Designing a minibinder for the POTRA domain of TP_0326

How does a small protein take hold of an exposed beta strand? The strand's backbone offers hydrogen bonds, but water satisfies those too, so a partner must also suit the surrounding charged and hydrophobic side chains. Our target is a POTRA domain of TP_0326, a putative outer membrane protein assembly factor from Treponema pallidum.

The target sequence is: TVVSRIQFKGNKAFTESVLKKVLSTQEARFLTSGVFKENALEADKAAVHSYYAERGYIDARVEGVAKTVDKKTDASRNLVTLTYTVVEG

Our starting binder is: SKSFLEEVGDRAAKLAMEKYKVKDLTRKATLFISDKNIYTFNFEFTDVKGPDGKPVSLPGIKVIFNKEPTVDEVVAEFNKKLAELQ

Structure prediction before any mutation:
């Protein structure tokens, strides 16, 4: 079974649940398309910045995005996680 | 179909298993893309058993690129660093 998950690191001011909603990238969509599509990632970074900036964190940014694939040898199943690292400023 | 990172991880695991003569492991492949377009791959291997059935600890391998690499380029760098671990 493939499990897709989106999570955040460094987000102290707002919950992961809140921040997921601003992303164009959705957990179901990155299973069926290539991960790290350039235009989608840039849109996601801009959305996170804008959400923070509107609420007083004008220097907040996404420092980077990680994709992790965790797989046992010979398994047909993966755990796939995208992690957005935020610096709130 | 296999994603880019899944393919790279599968090939890296195969090379590691061949070098260390192990039949089973869990692999974790992580690609971090920074806001400066630095591509960092981290390969970790866990749940490794040696031929005698005892746990074995394998070193992780990290490879870094200043632009988006191909599967072959990542695997080549991984193999180079793997060879340095003798």
């Amino acid at each position: 079974t493939v499990v897709s998950r989106i999570q955040f690191k460094g987000n102290k001011a707002f919950t992961e649940s809140v921040l997921k909603k601003v992303l164009s990238t959705q957990e179901a969509r990155f299973l069926t398309s290539g991960v790290f599509k350039e235009n989608a990632l840039e849109a996601d970074k801009a959305a996170v910045h804008s959400y923070y900036a509107e609420r007083g964190y004008i220097d907040a940014r996404v420092e980077g995005v990680a994709k992790t694939v965790d797989k046992k040898t010979d398994a047909s199943r993966n755990l796939v996680t995208l992690t957005y690292t935020v610096v709130e400023g | 179909s296999k994603s880019f990172l899944e393919e790279v991880g599968d090939r890296a695991a195969k090379l590691a298993m061949e070098k260390y003569k192990v039949k089973d492991l869990t692999r974790k492949a992580t690609l971090f893309i920074s806001d400066k377009n630095i591509y960092t791959f981290n390969f970790e291997f866990t749940d490794v058993k040696g031929p005698d059935g005892k746990p074995v600890s394998l070193p992780g391998i990290k490879v870094i690129f200043n632009k988006e690499p191909t599967v072959d380029e990542v695997v080549a760098e991984f193999n180079k660093k793997l060879a340095e671990l003798q």

Every structure and every effect on binding here is computed by a predictive model, and none is measured.

At the outset, the binder's first strand and its flanking loops pair with the target backbone from Glu63 to Thr73. The binder's first helix lies alongside, offering Glu6 and Asp10 to target Lys71. Each variant mutates the best binder so far, which we call the template, and is judged against it.

We begin with p.Ser3Asp and p.Ala29Leu, which together are predicted to be helpful. Binder Ser3 only grazes target Lys67, whereas aspartate forms a salt bridge with it. Binder residue 29 keeps its backbone hydrogen bond to target Val69. The new charge pair is a plausible explanation, though we cannot separate the mutations. Both enter the template.

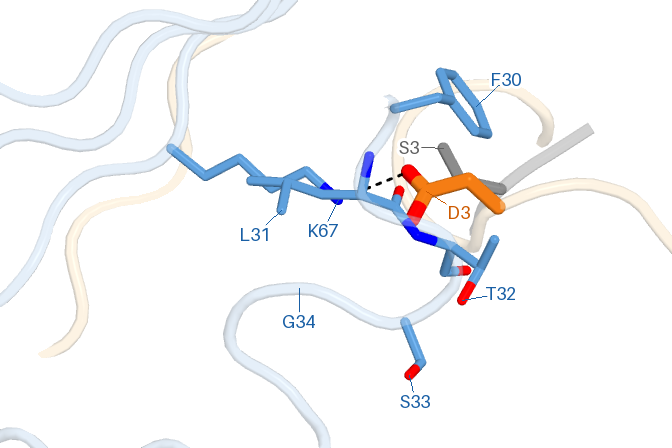
Here p.Ser3Asp appears near target Thr32 and Lys67, with the old side chain gray, the new one orange and target residues blue. Here and below, any dashes link polar atoms that lie close in one sampled model; the text follows the consensus of the predictions, so the two can differ.

Next, p.Phe32Tyr is predicted to be helpful, and we keep it. Either ring lies on target Gly64, Val65 and Ala66, where small residues leave room for a flat aromatic group. These unchanged contacts do not explain what the hydroxyl adds.

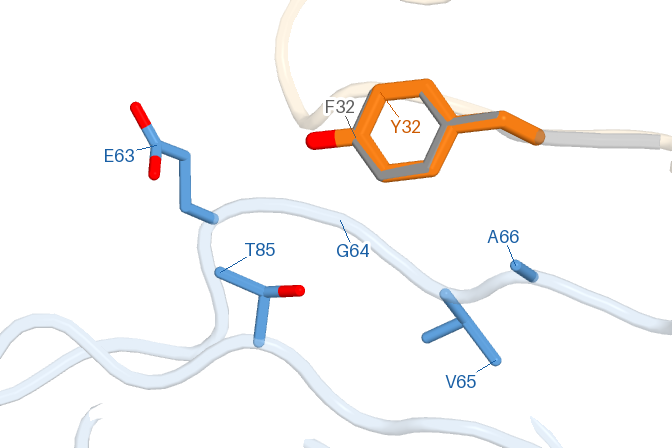
The mutation p.Phe32Tyr is shown with target Gly64, Val65 and Ala66.

The mutation p.Thr30Trp is predicted to be very harmful. Binder Thr30 hydrogen bonds to target Thr68, but with tryptophan the binder cannot be placed reliably. Presumably the indole is too bulky for this mid-strand spot. Threonine stays.

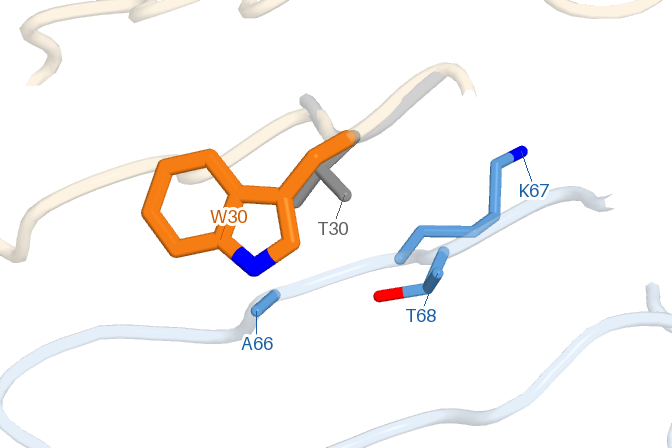
We see p.Thr30Trp with target Ala66, Lys67 and Thr68.

Combining p.Arg27Trp with p.Ile33Leu is predicted to be helpful. Binder Arg27 holds a positive charge beside target Lys71. Tryptophan removes that likely repulsion, keeps the backbone bond, and rests against target Val69 as well as Lys71. Binder Leu33, like isoleucine, touches target Phe36 and pairs with Val65. We carry both mutations forward without knowing each one's share.

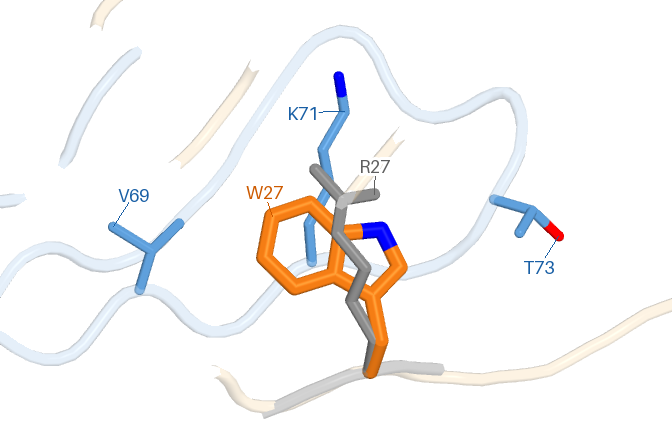
Target Val69, Lys71 and Thr73 accompany p.Arg27Trp.

With p.Leu5Asp, the predicted effect is harmful. Leu5, on the binder's helix, lies against target Lys67 and Val69. Aspartate retains those neighbours and forms a salt bridge to Lys67, but binder Asp3 loses its own. We seem merely to move a charge pair while giving up hydrophobic cover, so leucine remains.

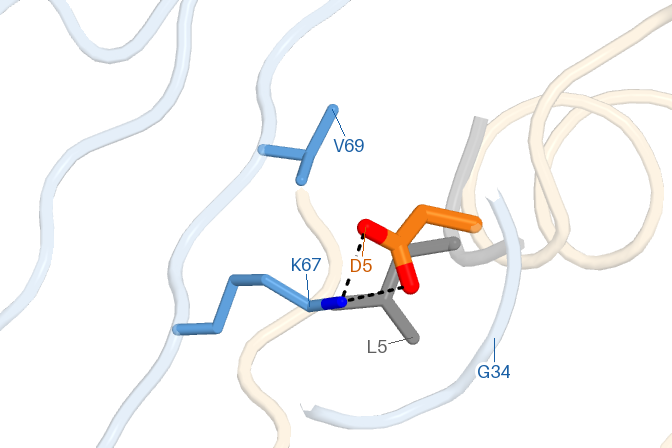
This view shows p.Leu5Asp with target Lys67 and Val69.

The pair p.Asp3Thr and p.Asp35His is predicted to be strongly harmful. Binder residue 3 loses its salt bridge to target Lys67. Binder His35 still bonds to the backbone of target Glu63, but lacks aspartate's bridge to target Arg61. The bridge from binder Glu6 to target Lys71 goes too. Poorer charge matching is the likely cause, and the template stands.

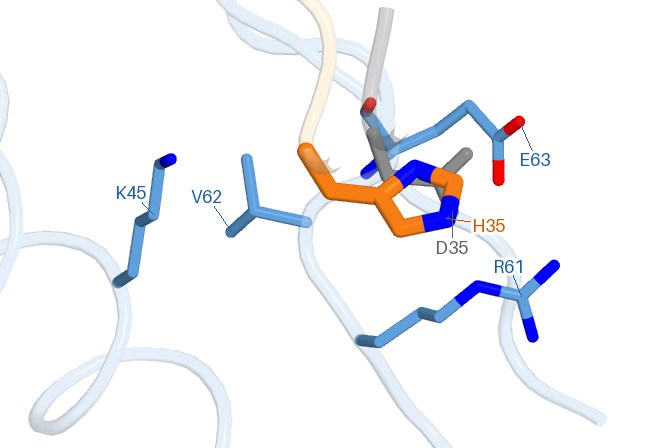
We see p.Asp35His with target Arg61 and Glu63.

Now take p.Asp3Met with p.Trp27Met, a combination predicted to be harmful. Binder Met3 touches target Leu31 and Val80, but gives up aspartate's bonds to target Thr32 and Lys67. Binder Met27 preserves the backbone pairing without the ring's contact with target Val69 and Lys71. Either loss could matter, and we adopt neither mutation.

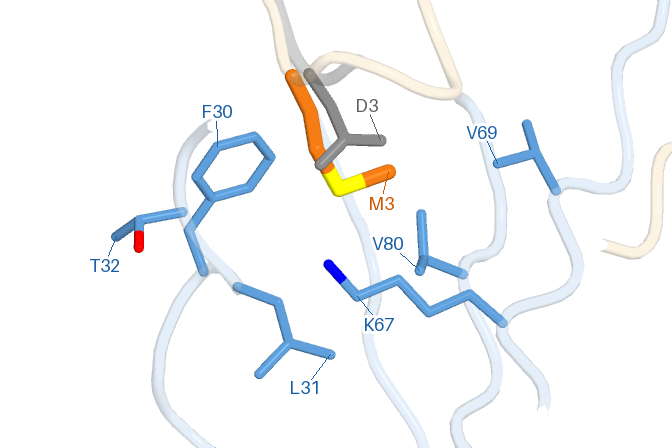
Target Leu31, Lys67 and Val80 are drawn around p.Asp3Met.

On its own, p.Leu33Met is predicted to be harmful. Methionine still meets target Phe36 and now presses against target Val65, while binder Glu68 loses its hydrogen bond to the backbone of target Val35. Perhaps a branched side chain seats this region better than a long, flexible one. Leucine stays.

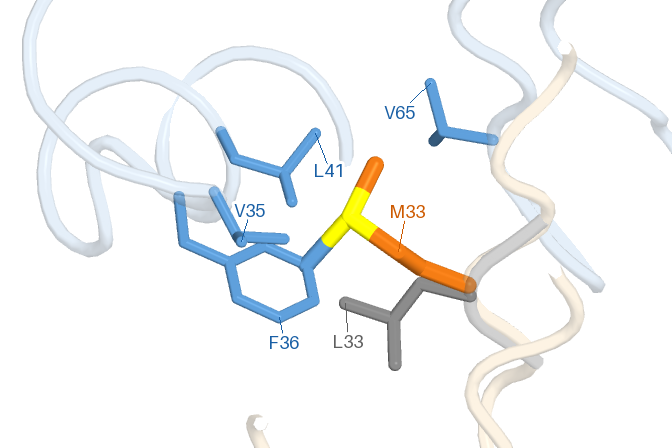
Here is p.Leu33Met with target Phe36, Leu41 and Val65.

For p.Glu68Trp, the prediction is a harmful effect. Binder Glu68 touches target Val35 and bonds to its backbone, despite the nearby negative charge of target Glu38. Tryptophan finds no lasting contact, and binder Phe4, Leu31 and Tyr39 all lose touch with that valine. The glutamate, which we keep, may help hold this target loop against the binder.

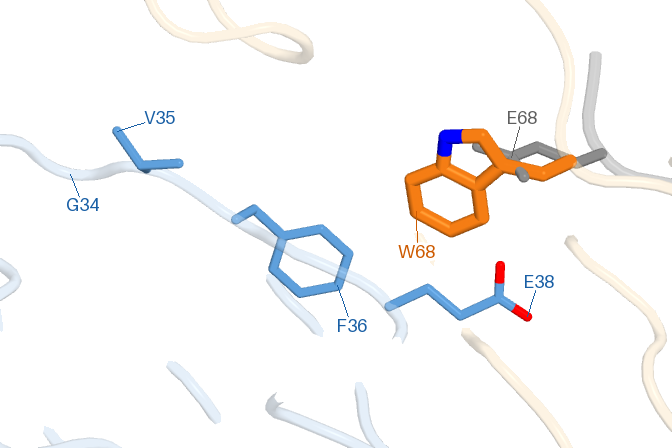
This view shows p.Glu68Trp with target Val35 and Glu38.

Together, p.Asp3Tyr and p.Tyr32Asn are predicted to be very harmful. Binder Tyr3 reaches target Val2, Leu31, Val69, Asn78 and Val80, but has no salt bridge to target Lys67. Binder Asn32 only skims the strand that the ring covered. The new contacts apparently fail to repay these losses, and we set the pair aside.

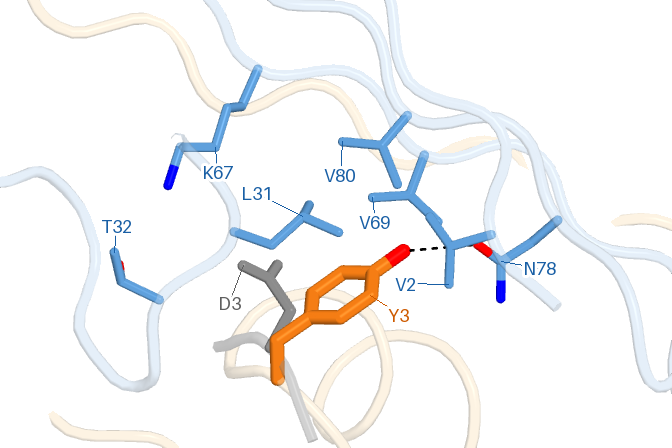
Target Val2, Leu31, Asn78 and Val80 accompany p.Asp3Tyr.

The mutation p.Pro69Leu is predicted to be harmless, leaving things about level. Binder Pro69 just brushes target Val35, and leucine makes no consistent contact, as fits a peripheral loop position. Binder Glu68 loses its hydrogen bond here too, suggesting that this bond alone does not explain the earlier setbacks. The template keeps proline.

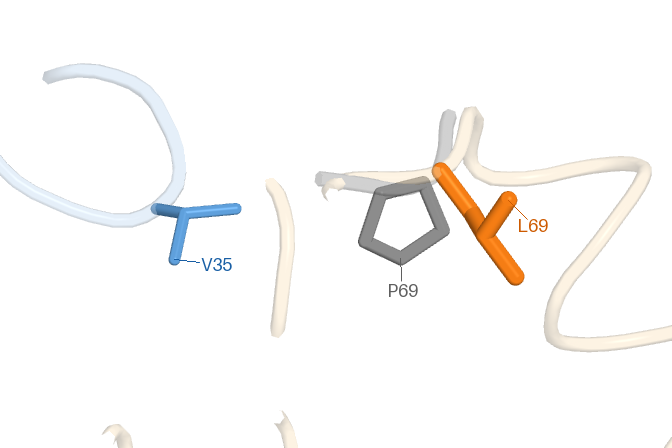
We see p.Pro69Leu with target Val35.

Making p.Leu5Arg and p.Glu6Ala at once is predicted to be severely harmful. In the template, Leu5 covers target Lys67 and Val69, while binder Glu6 engages target Lys71 and Asn78. The variant yields no trustworthy arrangement and is dropped. Adding a positive charge and removing a negative one beside these lysines is probably unfavorable.

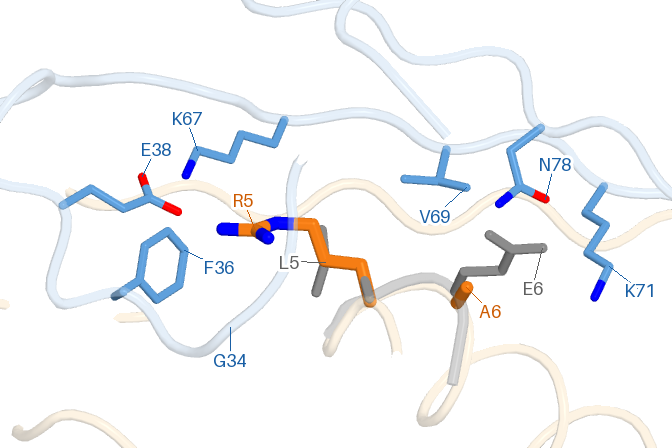
Both p.Leu5Arg and p.Glu6Ala appear with target Lys67, Val69, Lys71 and Asn78.

Then comes p.Leu31Gly, which is predicted to be helpful. Binder Leu31 leans on target Val35 and Phe36, whereas glycine keeps only the backbone pairing with target Lys67. Lost contacts do not explain a gain, though removing bulk may let the target loop settle more comfortably. Glycine joins the template.

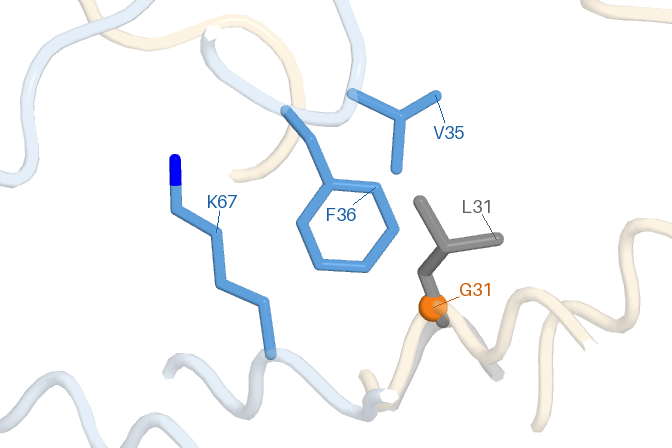
Here is p.Leu31Gly with target Val35, Phe36 and Lys67.

The combination of p.Leu25Asp and p.Phe41Ile is predicted to be harmful. Binder residue 25 loses its backbone bonds and packing with target Thr73, and Ile41, on the binder's second strand, lacks the ring's contact with target Val35. Binder Asp3 also shifts from target Thr32 toward Gly34. Loosening separate anchors may alter the whole fit, and we keep neither change.

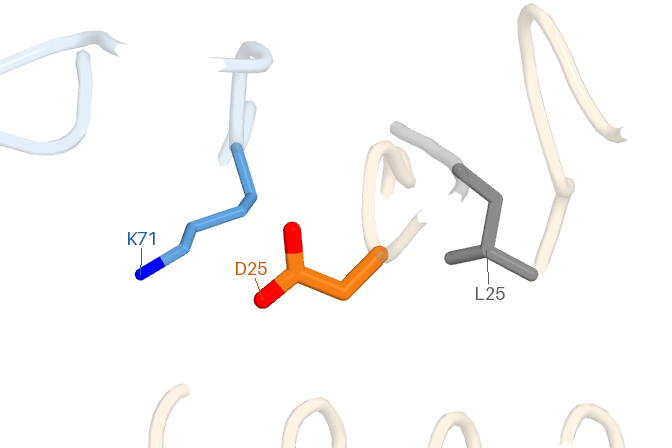
Target Lys71 is shown with p.Leu25Asp, the old binder overlaid on the new pose.

Pairing p.Lys28Tyr with p.Gly31Gln is predicted to be very harmful. Binder residue 28 still touches target Asp70 but leaves target Thr68. Binder Gln31 gains packing and a hydrogen bond with target Phe36, yet binder Asp35 loses its bridge to target Arg61 and its backbone pairing with target Glu63. The strand's end may be lifting away. The template is unchanged.

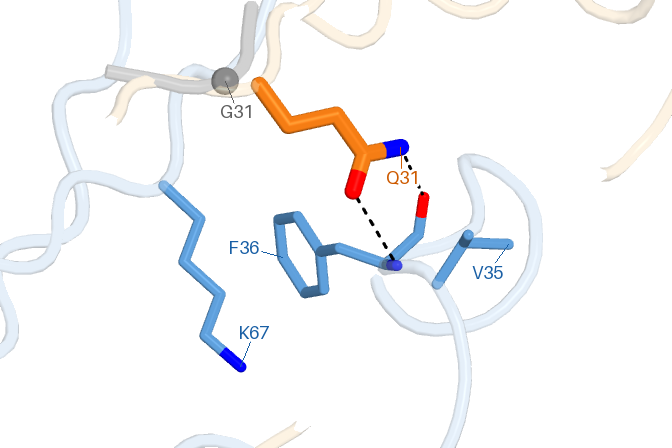
Target Val35, Phe36 and Lys67 are drawn around p.Gly31Gln.

As for p.Ser34Tyr, it is predicted to be strongly harmful. Binder Ser34 sits lightly by target Glu63 and Gly64. Tyrosine makes no stable contact, and binder Asp35 loses its salt bridge to target Arg61. Binder residue 34 may need to be small so that its neighbour can reach. Serine stays.

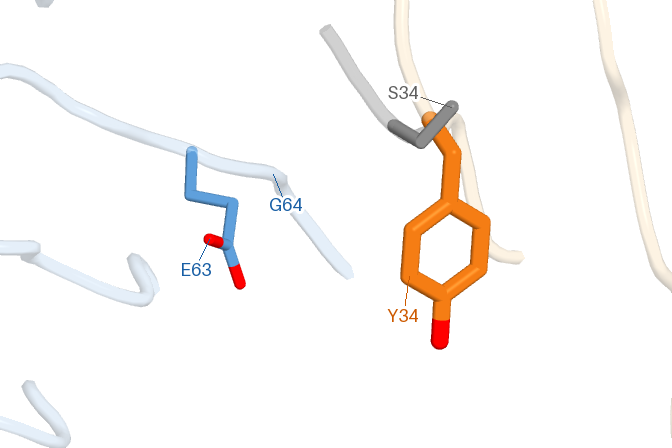
This view shows p.Ser34Tyr with target Glu63 and Gly64.

The best design overall carries p.Ser3Asp, p.Arg27Trp, p.Ala29Leu, p.Leu31Gly, p.Phe32Tyr and p.Ile33Leu. Its interface is modelled with confidence and is predicted to be far better than the starting one.

Its sequence is: SKDFLEEVGDRAAKLAMEKYKVKDLTWKLTGYLSDKNIYTFNFEFTDVKGPDGKPVSLPGIKVIFNKEPTVDEVVAEFNKKLAELQ

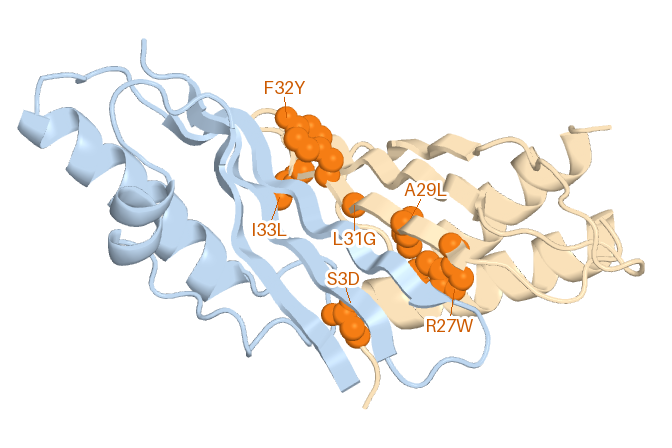
The final complex shows the target in pale blue, the binder in pale orange, and side chains that differ from the start as orange spheres.

So what does this target want? The predictions favor backbone pairing from binder Leu25 to Asp35, supported by binder acids: Asp3 at target Lys67, Glu6 at target Lys71, and Asp35 at target Arg61. They favor aromatic rings at binder positions 27 and 32, leucines at 5 and 33, and binder Phe41 and Glu68 against target Val35, although several of these preferences rest on paired mutations. They also favor small residues at binder positions 30, 31 and 34. They disfavor bulk at those places, added positive charge beside the target's lysines, and new contacts bought at the expense of strand pairing or salt bridges.